Designing a minibinder against a Vibrio TnsA N-terminal domain

This site asks a binder to cover exposed aromatic and aliphatic side chains that lie among lysines, arginines and a few acids, so burying the oily surface also means accommodating the charges around it. The target is a TnsA endonuclease N-terminal domain-containing protein from an unclassified Vibrio, and the binder is a helical protein of 65 residues. All structures and effects on binding described here come from computer prediction, not from laboratory experiments.

Target sequence: MVARVIPMNYRNITGTVSLKRTTQSRMSIAFESSLERDFVALLDASDDVREIEEQPVQIKYKVSNENSFRTYTPDTLYTLKSGEKVLCEVKYRKDLFEHWDTLKPKFKAAIRYAKEKGWTFKIFTEKEIQCVWLSNMKFLFRFNSINPEPTQISSILSAIESVRHCEIRELLPILSASKQTQAEYFPIIWNLILKKDIQCDLNKPLTSATEIWVNITENV

Starting binder: MISLKEFAKKKGIDAQEFFYTGIYLAINLGLSLENLDDMDFGKSSEEQFEKLYKKYLKYKKEKKK

Computed backbone of the complex, before any changes:
């Protein structure tokens, strides 16, 4: 319940370690999904997160009735702008429930390890990670490779500025009377939203009824 | 002694949701390791599960507002 929905910023990458991993993961996010990759994408988009490190440490722990140590590598370590570090495990809720007896000893070890470092340990699940915002960003990334003509971009942005804000479906008739041409503008509008040239509420499902606007210096 | 699943059934609540609330309180909110032991799926005392159940009810009411 504590995890906030945080806007993703694909153009801004924080931290050197996350850049190496995130560069390849960015290109695959739109086409493949893993819960860990989804979590890293949410962290990368957060304004509060300064650094992201995947598979940061290997922790040894001992299970009762065993003579040897087992090892556990948590999925992620992230650093807030405050300097606080959070060691994280990402897991489906069903897996937590069904495998708790085997998971509990390693999570107890991770809590102690984090405490010794002055860190905290947290678990995130699909209910916190796979939100509407992430679904929208996966949809929008399908339009990443479009290269709109500068005149099309200017026409769209000027039309939005002219009306201050509108639904996408209301913008299309302003741009063209032809329904065929209107349909050609949809991919371009999605591309401009992805690039943040057009603003909208990414916490609501994206549809033709989505309200859009542009960030400009407004006349008071 | 009673299992978490048996306790949840007795209270008429979803066992997975009850379980996750315990994990969230114990781990994500930084509570002590003793609270984590209350989440054992083996047998534990009803008194231990009742303590978690009170927290579960409080969490559910605040979330629904």
């Amino acid at each position: 319940m504590v995890a906030r929905v945080i806007p993703m910023n694909y153009r801004n990458i924080t931290g050197t370690v996350s850049l190496k991993r995130t560069t390849q993961s960015r290109m695959s996010i739109a086409f493949e999904s893993s819960l860990e990759r989804d979590f890293v994408a949410l962290l990368d988009a957060s304004d509060d997160v300064r650094e992201i490190e995947e598979q940061p440490v290997q922790i040894k722990y001992k299970v009762s009735n065993e003579n040897s140590f087992r090892t556990y590598t948590p999925d992620t370590l992230y650093t807030l702008k405050s300097g606080e570090k959070v060691l994280c495990e990402v897991k489906y809720r069903k897996d937590l429930f069904e495998h708790w007896d085997t998971l509990k000893p390693k999570f107890k070890a991770a809590i102690r390890y984090a405490k010794e470092k002055g860190w905290t340990f947290k678990i995130f699940t699909e209910k916190e990670i796979q939100c509407v915002w992430l679904s929208n960003m996966k949809f929008l990334f399908r339009f990443n490779s479009i290269n709109p003509e500068p005149t099309q971009i200017s026409s769209i942005l000027s039309a939005i500025e002219s009306v201050r804000h509108c639904e996408i479906r209301e913008l299309l008739p302003i741009l063209s009377a032809s329904k065929q041409t209107q349909a050609e503008y949809f991919p371009i509008i999605w591309n401009l939203i992805l690039k943040k040239d057009i603003q909208c509420d990414l916490n609501k499902p994206l549809t033709s009824a989505t309200e859009i606007w542009v960030n400009i210096t407004e006349n008071v | 002694m009673i299992s978490l699943k048996e306790f949840a059934k007795k209270k008429g609540i979803d066992a997975q949701e009850f379980f996750y609330t315990g994990i969230y309180l114990a781990i994500n909110l930084g509570l002590s390791l003793e609270n984590l032991d209350d989440m054992d799926f083996g047998k534990s005392s009803e008194e231990q599960f009742e303590k978690l159940y009170k927290k579960y009810l409080k969490y559910k009411k605040e979330k629904k507002k």

Residues numbered above 90 belong to the target. The starting binder lays its second helix across the target's L96, F97 and W100, with N28 hydrogen bonding to the backbone of strand residue I123. Its third helix and the following loop present D37 and D40 to the target's K104 and K108. Each design is made from the current lead, initially this starting sequence, and is compared with it.

The first design combines F19Y in the second helix with D37R in the third, and is far inferior by the score. The model cannot place it reliably, so both replacements are dropped. F19 lies against the target's L96, F97 and W100, where a hydroxyl may be costly to bury. D37 pairs with K104 and K108, which would be expected to repel arginine. Either change could be responsible.

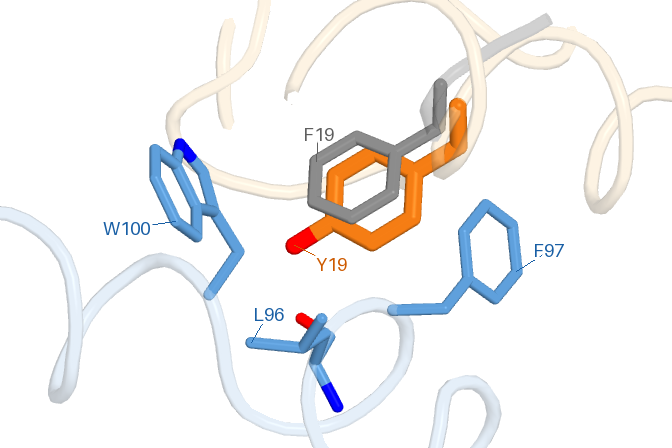
F19Y, with the variant laid onto the earlier pose beside target L96, F97 and W100; the old side chain is gray, the new one orange and target residues blue. In every panel, a dashed line is a polar contact in that particular model; the description keeps to bonds found in a majority of the models.

Q16E, in the second helix, leaves the score about level and is not kept. Glutamate rests on the target's F97 as glutamine does, and the added charge finds no salt bridge. Light packing by A15 on F97 and by I23 on L96 disappears without evident cost.

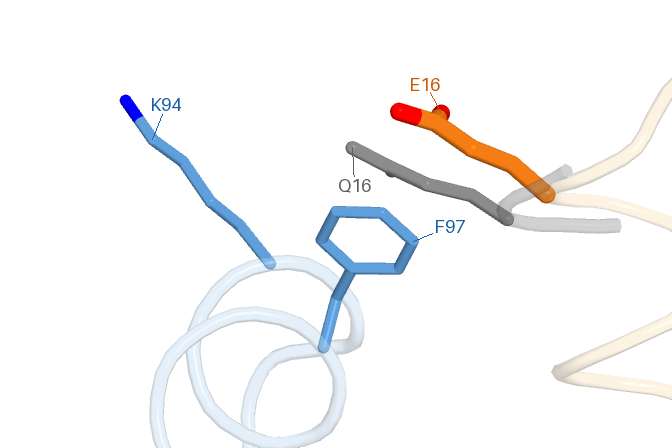
Q16E beside target K94 and F97.

Y20V with Y24F, one helical turn apart, is superior by the score and becomes the current lead. Y20 touches the target's R93 and T125 and hydrogen bonds to E128, whereas valine nestles against R93, L96 and F97. Y24 has no stable partner, but phenylalanine meets I123 and E128. The binder's E17 also gains a salt bridge to K127, and T21 a hydrogen bond to R93, while a few hydrophobic contacts elsewhere lapse. Shedding bulk and hydroxyls may seat the helix better, though the credit belongs to the pair.

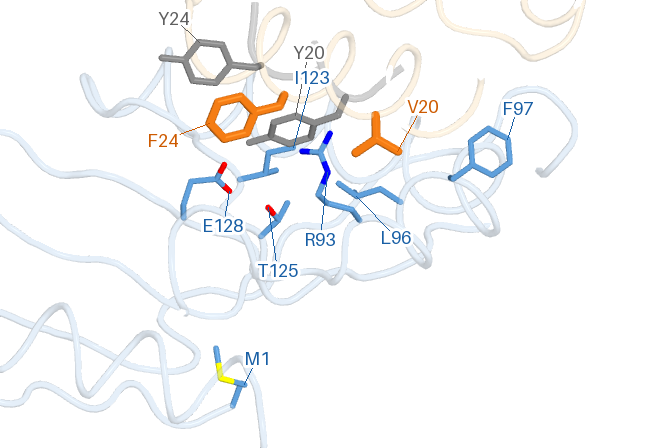
Y20V and Y24F among target R93, L96, F97, I123, T125 and E128.

V20R gives a far inferior score, so valine stays. Arginine keeps contact with the target's R93 and F97 but leaves L96 for K94, and the bridge from the binder's E17 to K127 breaks. A positive charge beside two basic target residues is a likely penalty, compounded by the loss of compact hydrophobic packing.

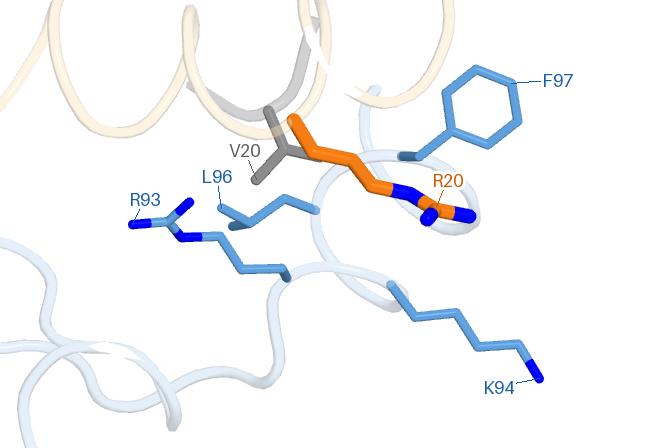
V20R beside target R93, K94, L96 and F97.

With A15E, in the second helix, the design is superior by the score and takes over as the current lead. Alanine only grazes the target's F97, while the longer glutamate lies against it. Added packing and a negative charge near a basic surface may both help. The salt bridge from the binder's D40 to K104 disappears, evidently a tolerable loss.

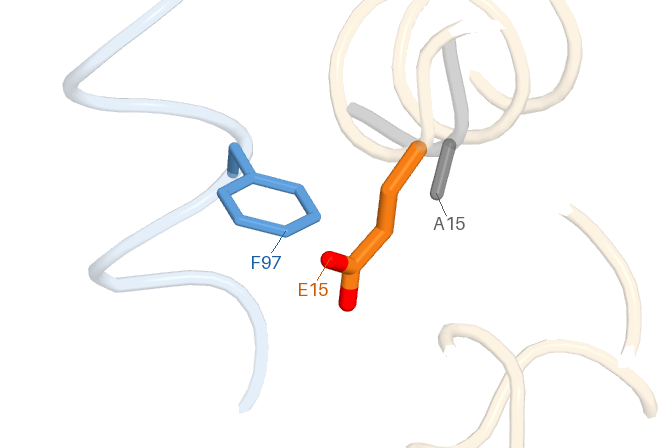
A15E beside target F97.

The combination of I23V, E34D and M39I makes no real difference to the score and is set aside. Valine covers the target's W100 as isoleucine does, and neither acid at binder position 34 holds a contact. In the loop, I39 loses the backbone hydrogen bond that M39 makes to W100. That bond may be dispensable, or another replacement may offset its loss.

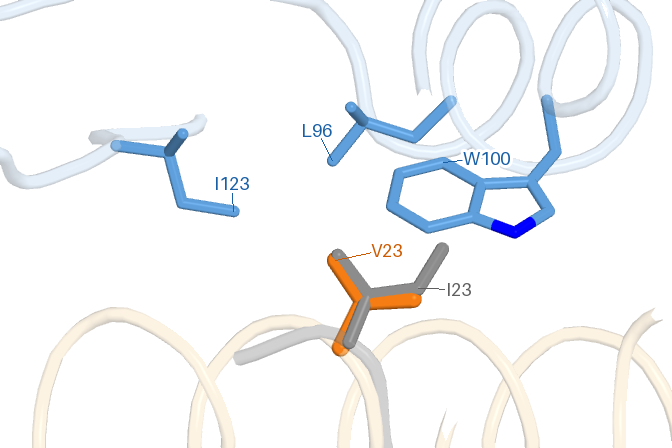
I23V with target L96, W100 and I123.

Next come F24Y and N28Y, which together are far inferior by the score and are discarded. Y24 adds hydrogen bonds to the target's T125 and E128, and Y28 retains the bond to the I123 backbone while losing packing on that residue. Further back along the binder helix, E17 loses K127, V20 loses F97 and T21 loses R93. The two tyrosines may shift the helix, gaining local bonds at the expense of the wider fit.

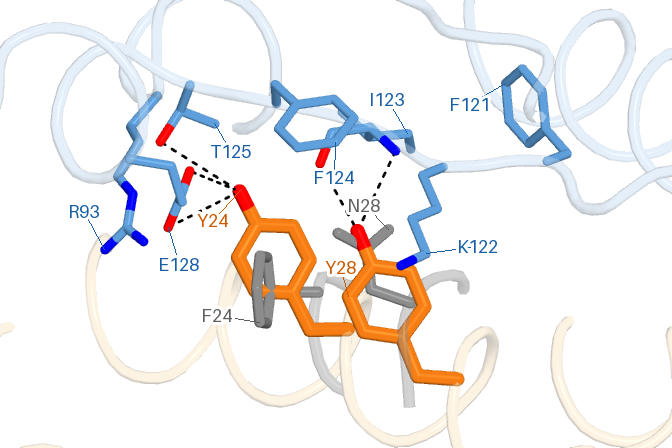
F24Y and N28Y near target R93, K122, I123, T125 and E128.

A design carrying Q16E, V20T and L36I scores about the same as the current lead and is not adopted. E16 hydrogen bonds to the backbone of the target's K94. T20 preserves valine's packing and adds a hydrogen bond to R93, while I36 in the third helix extends its reach to K104 and I111. The binder's E17, however, loses a salt bridge to R93. The additional contacts bring no net predicted benefit.

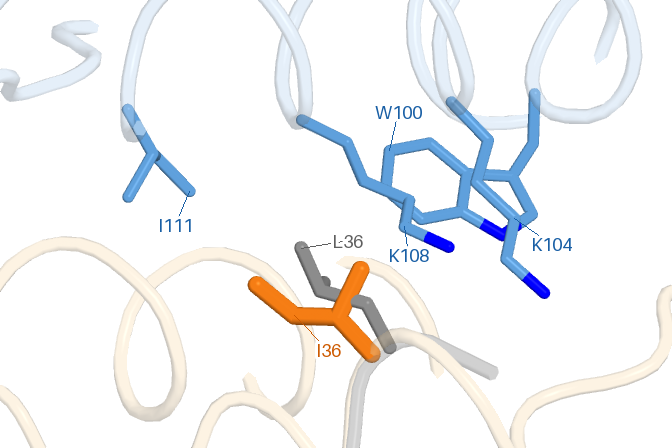
L36I with target W100, K104, K108 and I111.

For L33I, in the third helix, the score is essentially unchanged, and leucine is retained. Both isomers lie against the target's I111 and R112, and isoleucine also touches K108. This patch appears to accept either branching pattern.

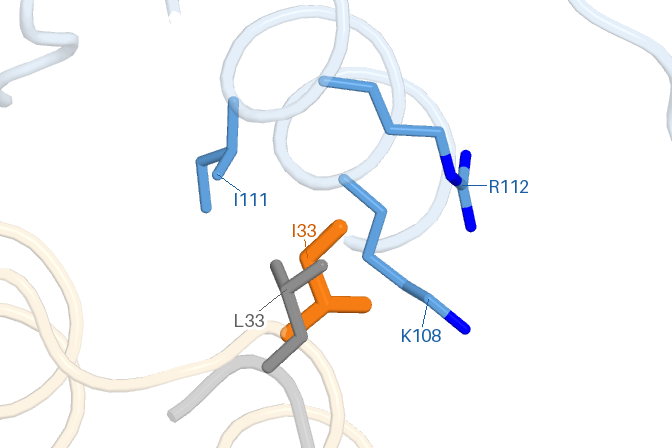
L33I beside target K108, I111 and R112.

E17D, I23V and Q48T together yield a superior score, and all three enter the current lead. E17 forms salt bridges with the target's R93 and K127; the shorter aspartate concentrates on R93, with a salt bridge and a backbone hydrogen bond. V23 stays on W100, and position 48 in the fourth helix makes no lasting contact before or after. The binder's I27 also picks up K122. A closer fit to R93 is a plausible explanation, but no replacement is tested alone.

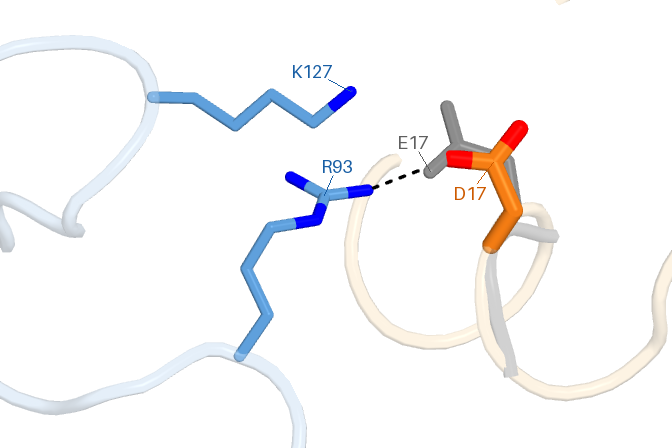
E17D with target R93 and K127.

Combining Q16E, D17E and F24L is inferior by the score, and none is carried forward. E16 keeps the target's F97 but loses K94, E17 has no stable partner in place of aspartate's hold on R93, and L24 trades E128 for I123 and T125. The binder's I27 and N28 also lose some packing on the target strand. With changes spread along the helix, the cost cannot be assigned to one position.

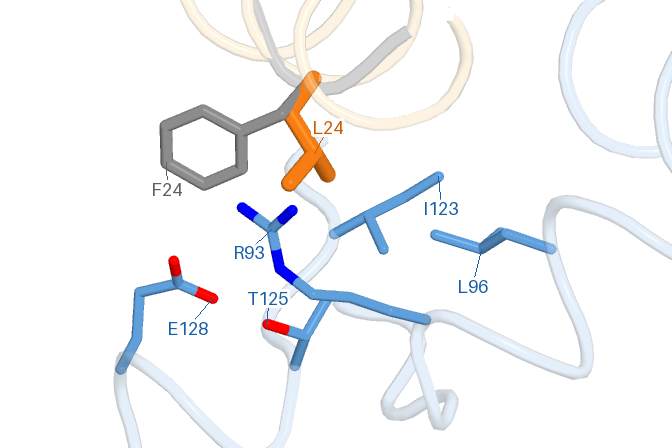
F24L with target R93, L96, I123, T125 and E128.

The loop replacement D40H is superior by the score and joins the current lead. D40 by now has no persistent contact, and histidine only brushes the target's W100 and K104. Its neighbor M39, however, gains packing on W100 and a backbone hydrogen bond to K104, while D37 loses its bridge to that lysine. The benefit may be indirect, through a better seated loop or the removal of an acid near the target's D101.

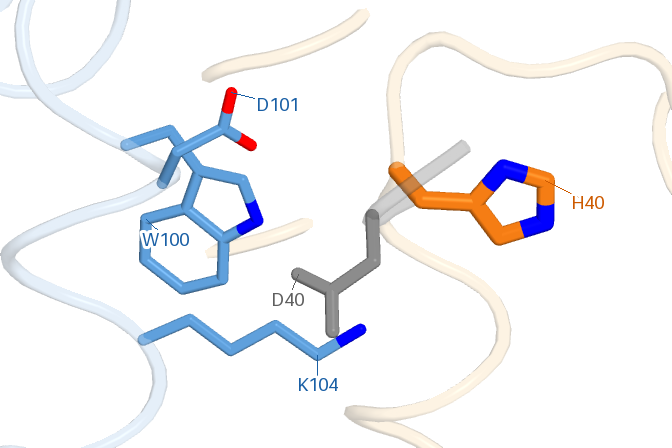
D40H near target W100, D101 and K104.

Q16E, made alone in this background, is far inferior by the score and is rejected. The binder adopts a different pose: glutamine lies on the target's K94 and F97, but glutamate ends up against I111 and R112, forming a salt bridge with K115. Since this replacement is neutral in the starting binder, its effect seems to depend on context. A third consecutive acid, between E15 and D17, may favor another basic patch.

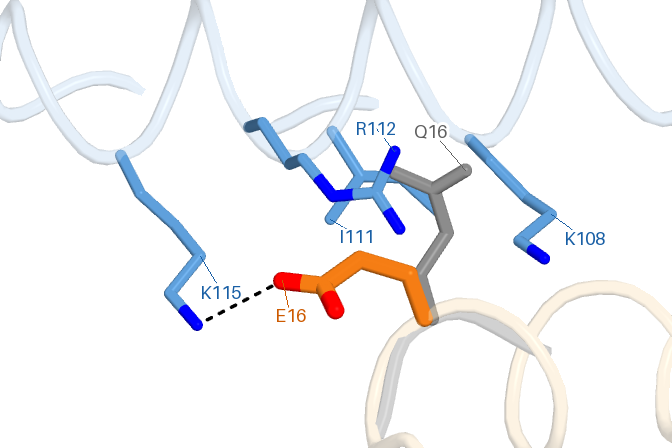
Q16E with target K108, I111, R112 and K115, the old binder laid onto the new pose.

On its own, F24L gives an inferior score, so phenylalanine remains. The ring spans the target's I123 and E128, whereas leucine touches I123 and T125, and the binder's L33 loses R112. A broad, flat side chain probably covers this surface better. This replacement could also account for some of the earlier loss when it accompanies Q16E and D17E.

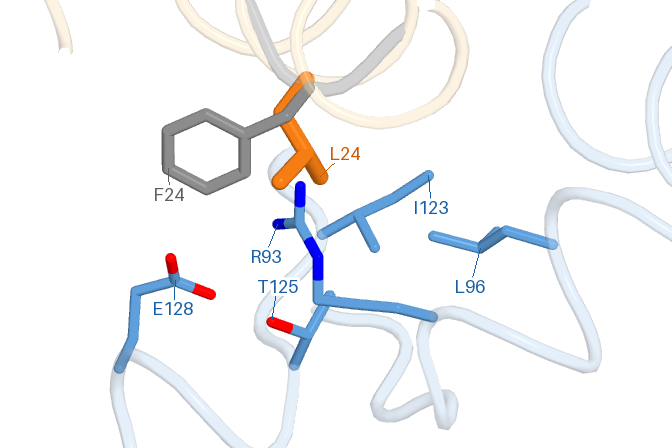
F24L beside target R93, L96, I123, T125 and E128.

The design with I27F, in the second helix, is far inferior by the score and goes no further. Isoleucine fits among the target's F107, F121, K122 and I123. Phenylalanine additionally reaches W100 and I111 but gives up K122. The contacts alone do not explain so large a drop; the ring may be too bulky for this hydrophobic hollow.

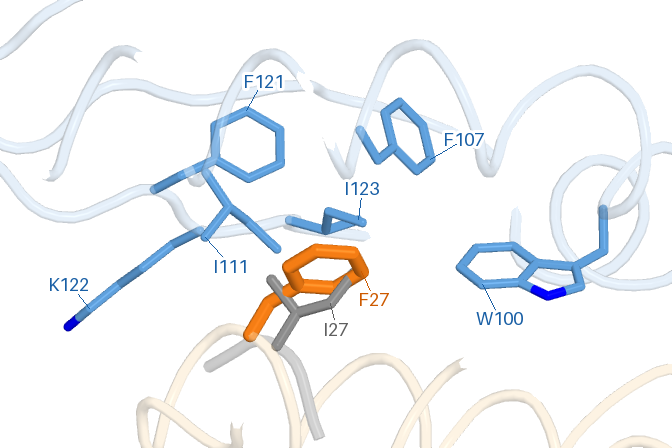
I27F among target W100, F107, I111, F121, K122 and I123.

A26V, also in the second helix, is on a par with the current lead by the score and is left out. Neither alanine nor valine engages the target, consistent with a position outside the interface. A new contact between the binder's L36 and the target's K108 brings no clear advantage.

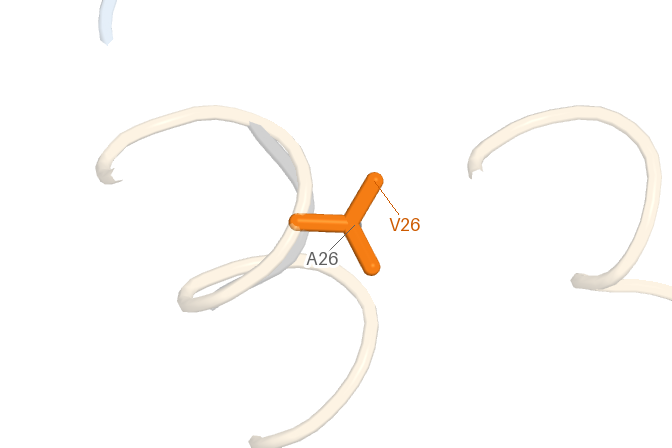
A26V, with no target residue close enough to be drawn.

The best design overall is the one obtained with D40H, which carries A15E, E17D, Y20V, I23V, Y24F, D40H and Q48T. It is far superior to the starting binder by the score, and its interface is predicted with confidence.

Final binder: MISLKEFAKKKGIDEQDFFVTGVFLAINLGLSLENLDDMHFGKSSEETFEKLYKKYLKYKKEKKK

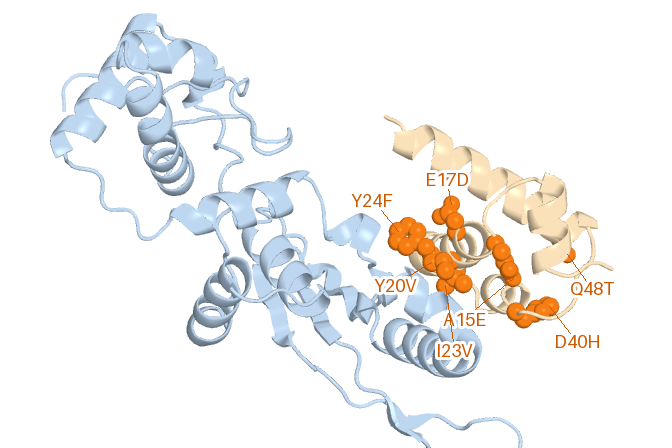
The whole final complex, with the target pale blue, the binder pale orange and side chains that differ from the start as orange spheres.

The predictions favor a binder whose second helix covers the target's L96, F97 and W100 with F19 and compact side chains at 20 and 23, supported by F41 from the loop. Toward the target strand, they favor phenylalanine over leucine at 24 and isoleucine over phenylalanine at 27, with N28 bonding to the I123 backbone. In the third helix, aliphatic residues at 33 and 36 continue the packing and seem tolerant of branching.

Around this core, the favored binder has glutamate at 15 against F97, D17 and T21 engaging R93, D37 paired with K108, and histidine in place of aspartate at 40. Position 16 is best left as glutamine when both neighbors are acidic. The models argue against arginine at 20, an aromatic ring at 27, and the pairs F19Y with D37R and F24Y with N28Y. Extra contacts alone do not improve predicted binding here; side chains that fit the space and preserve the pose fare better.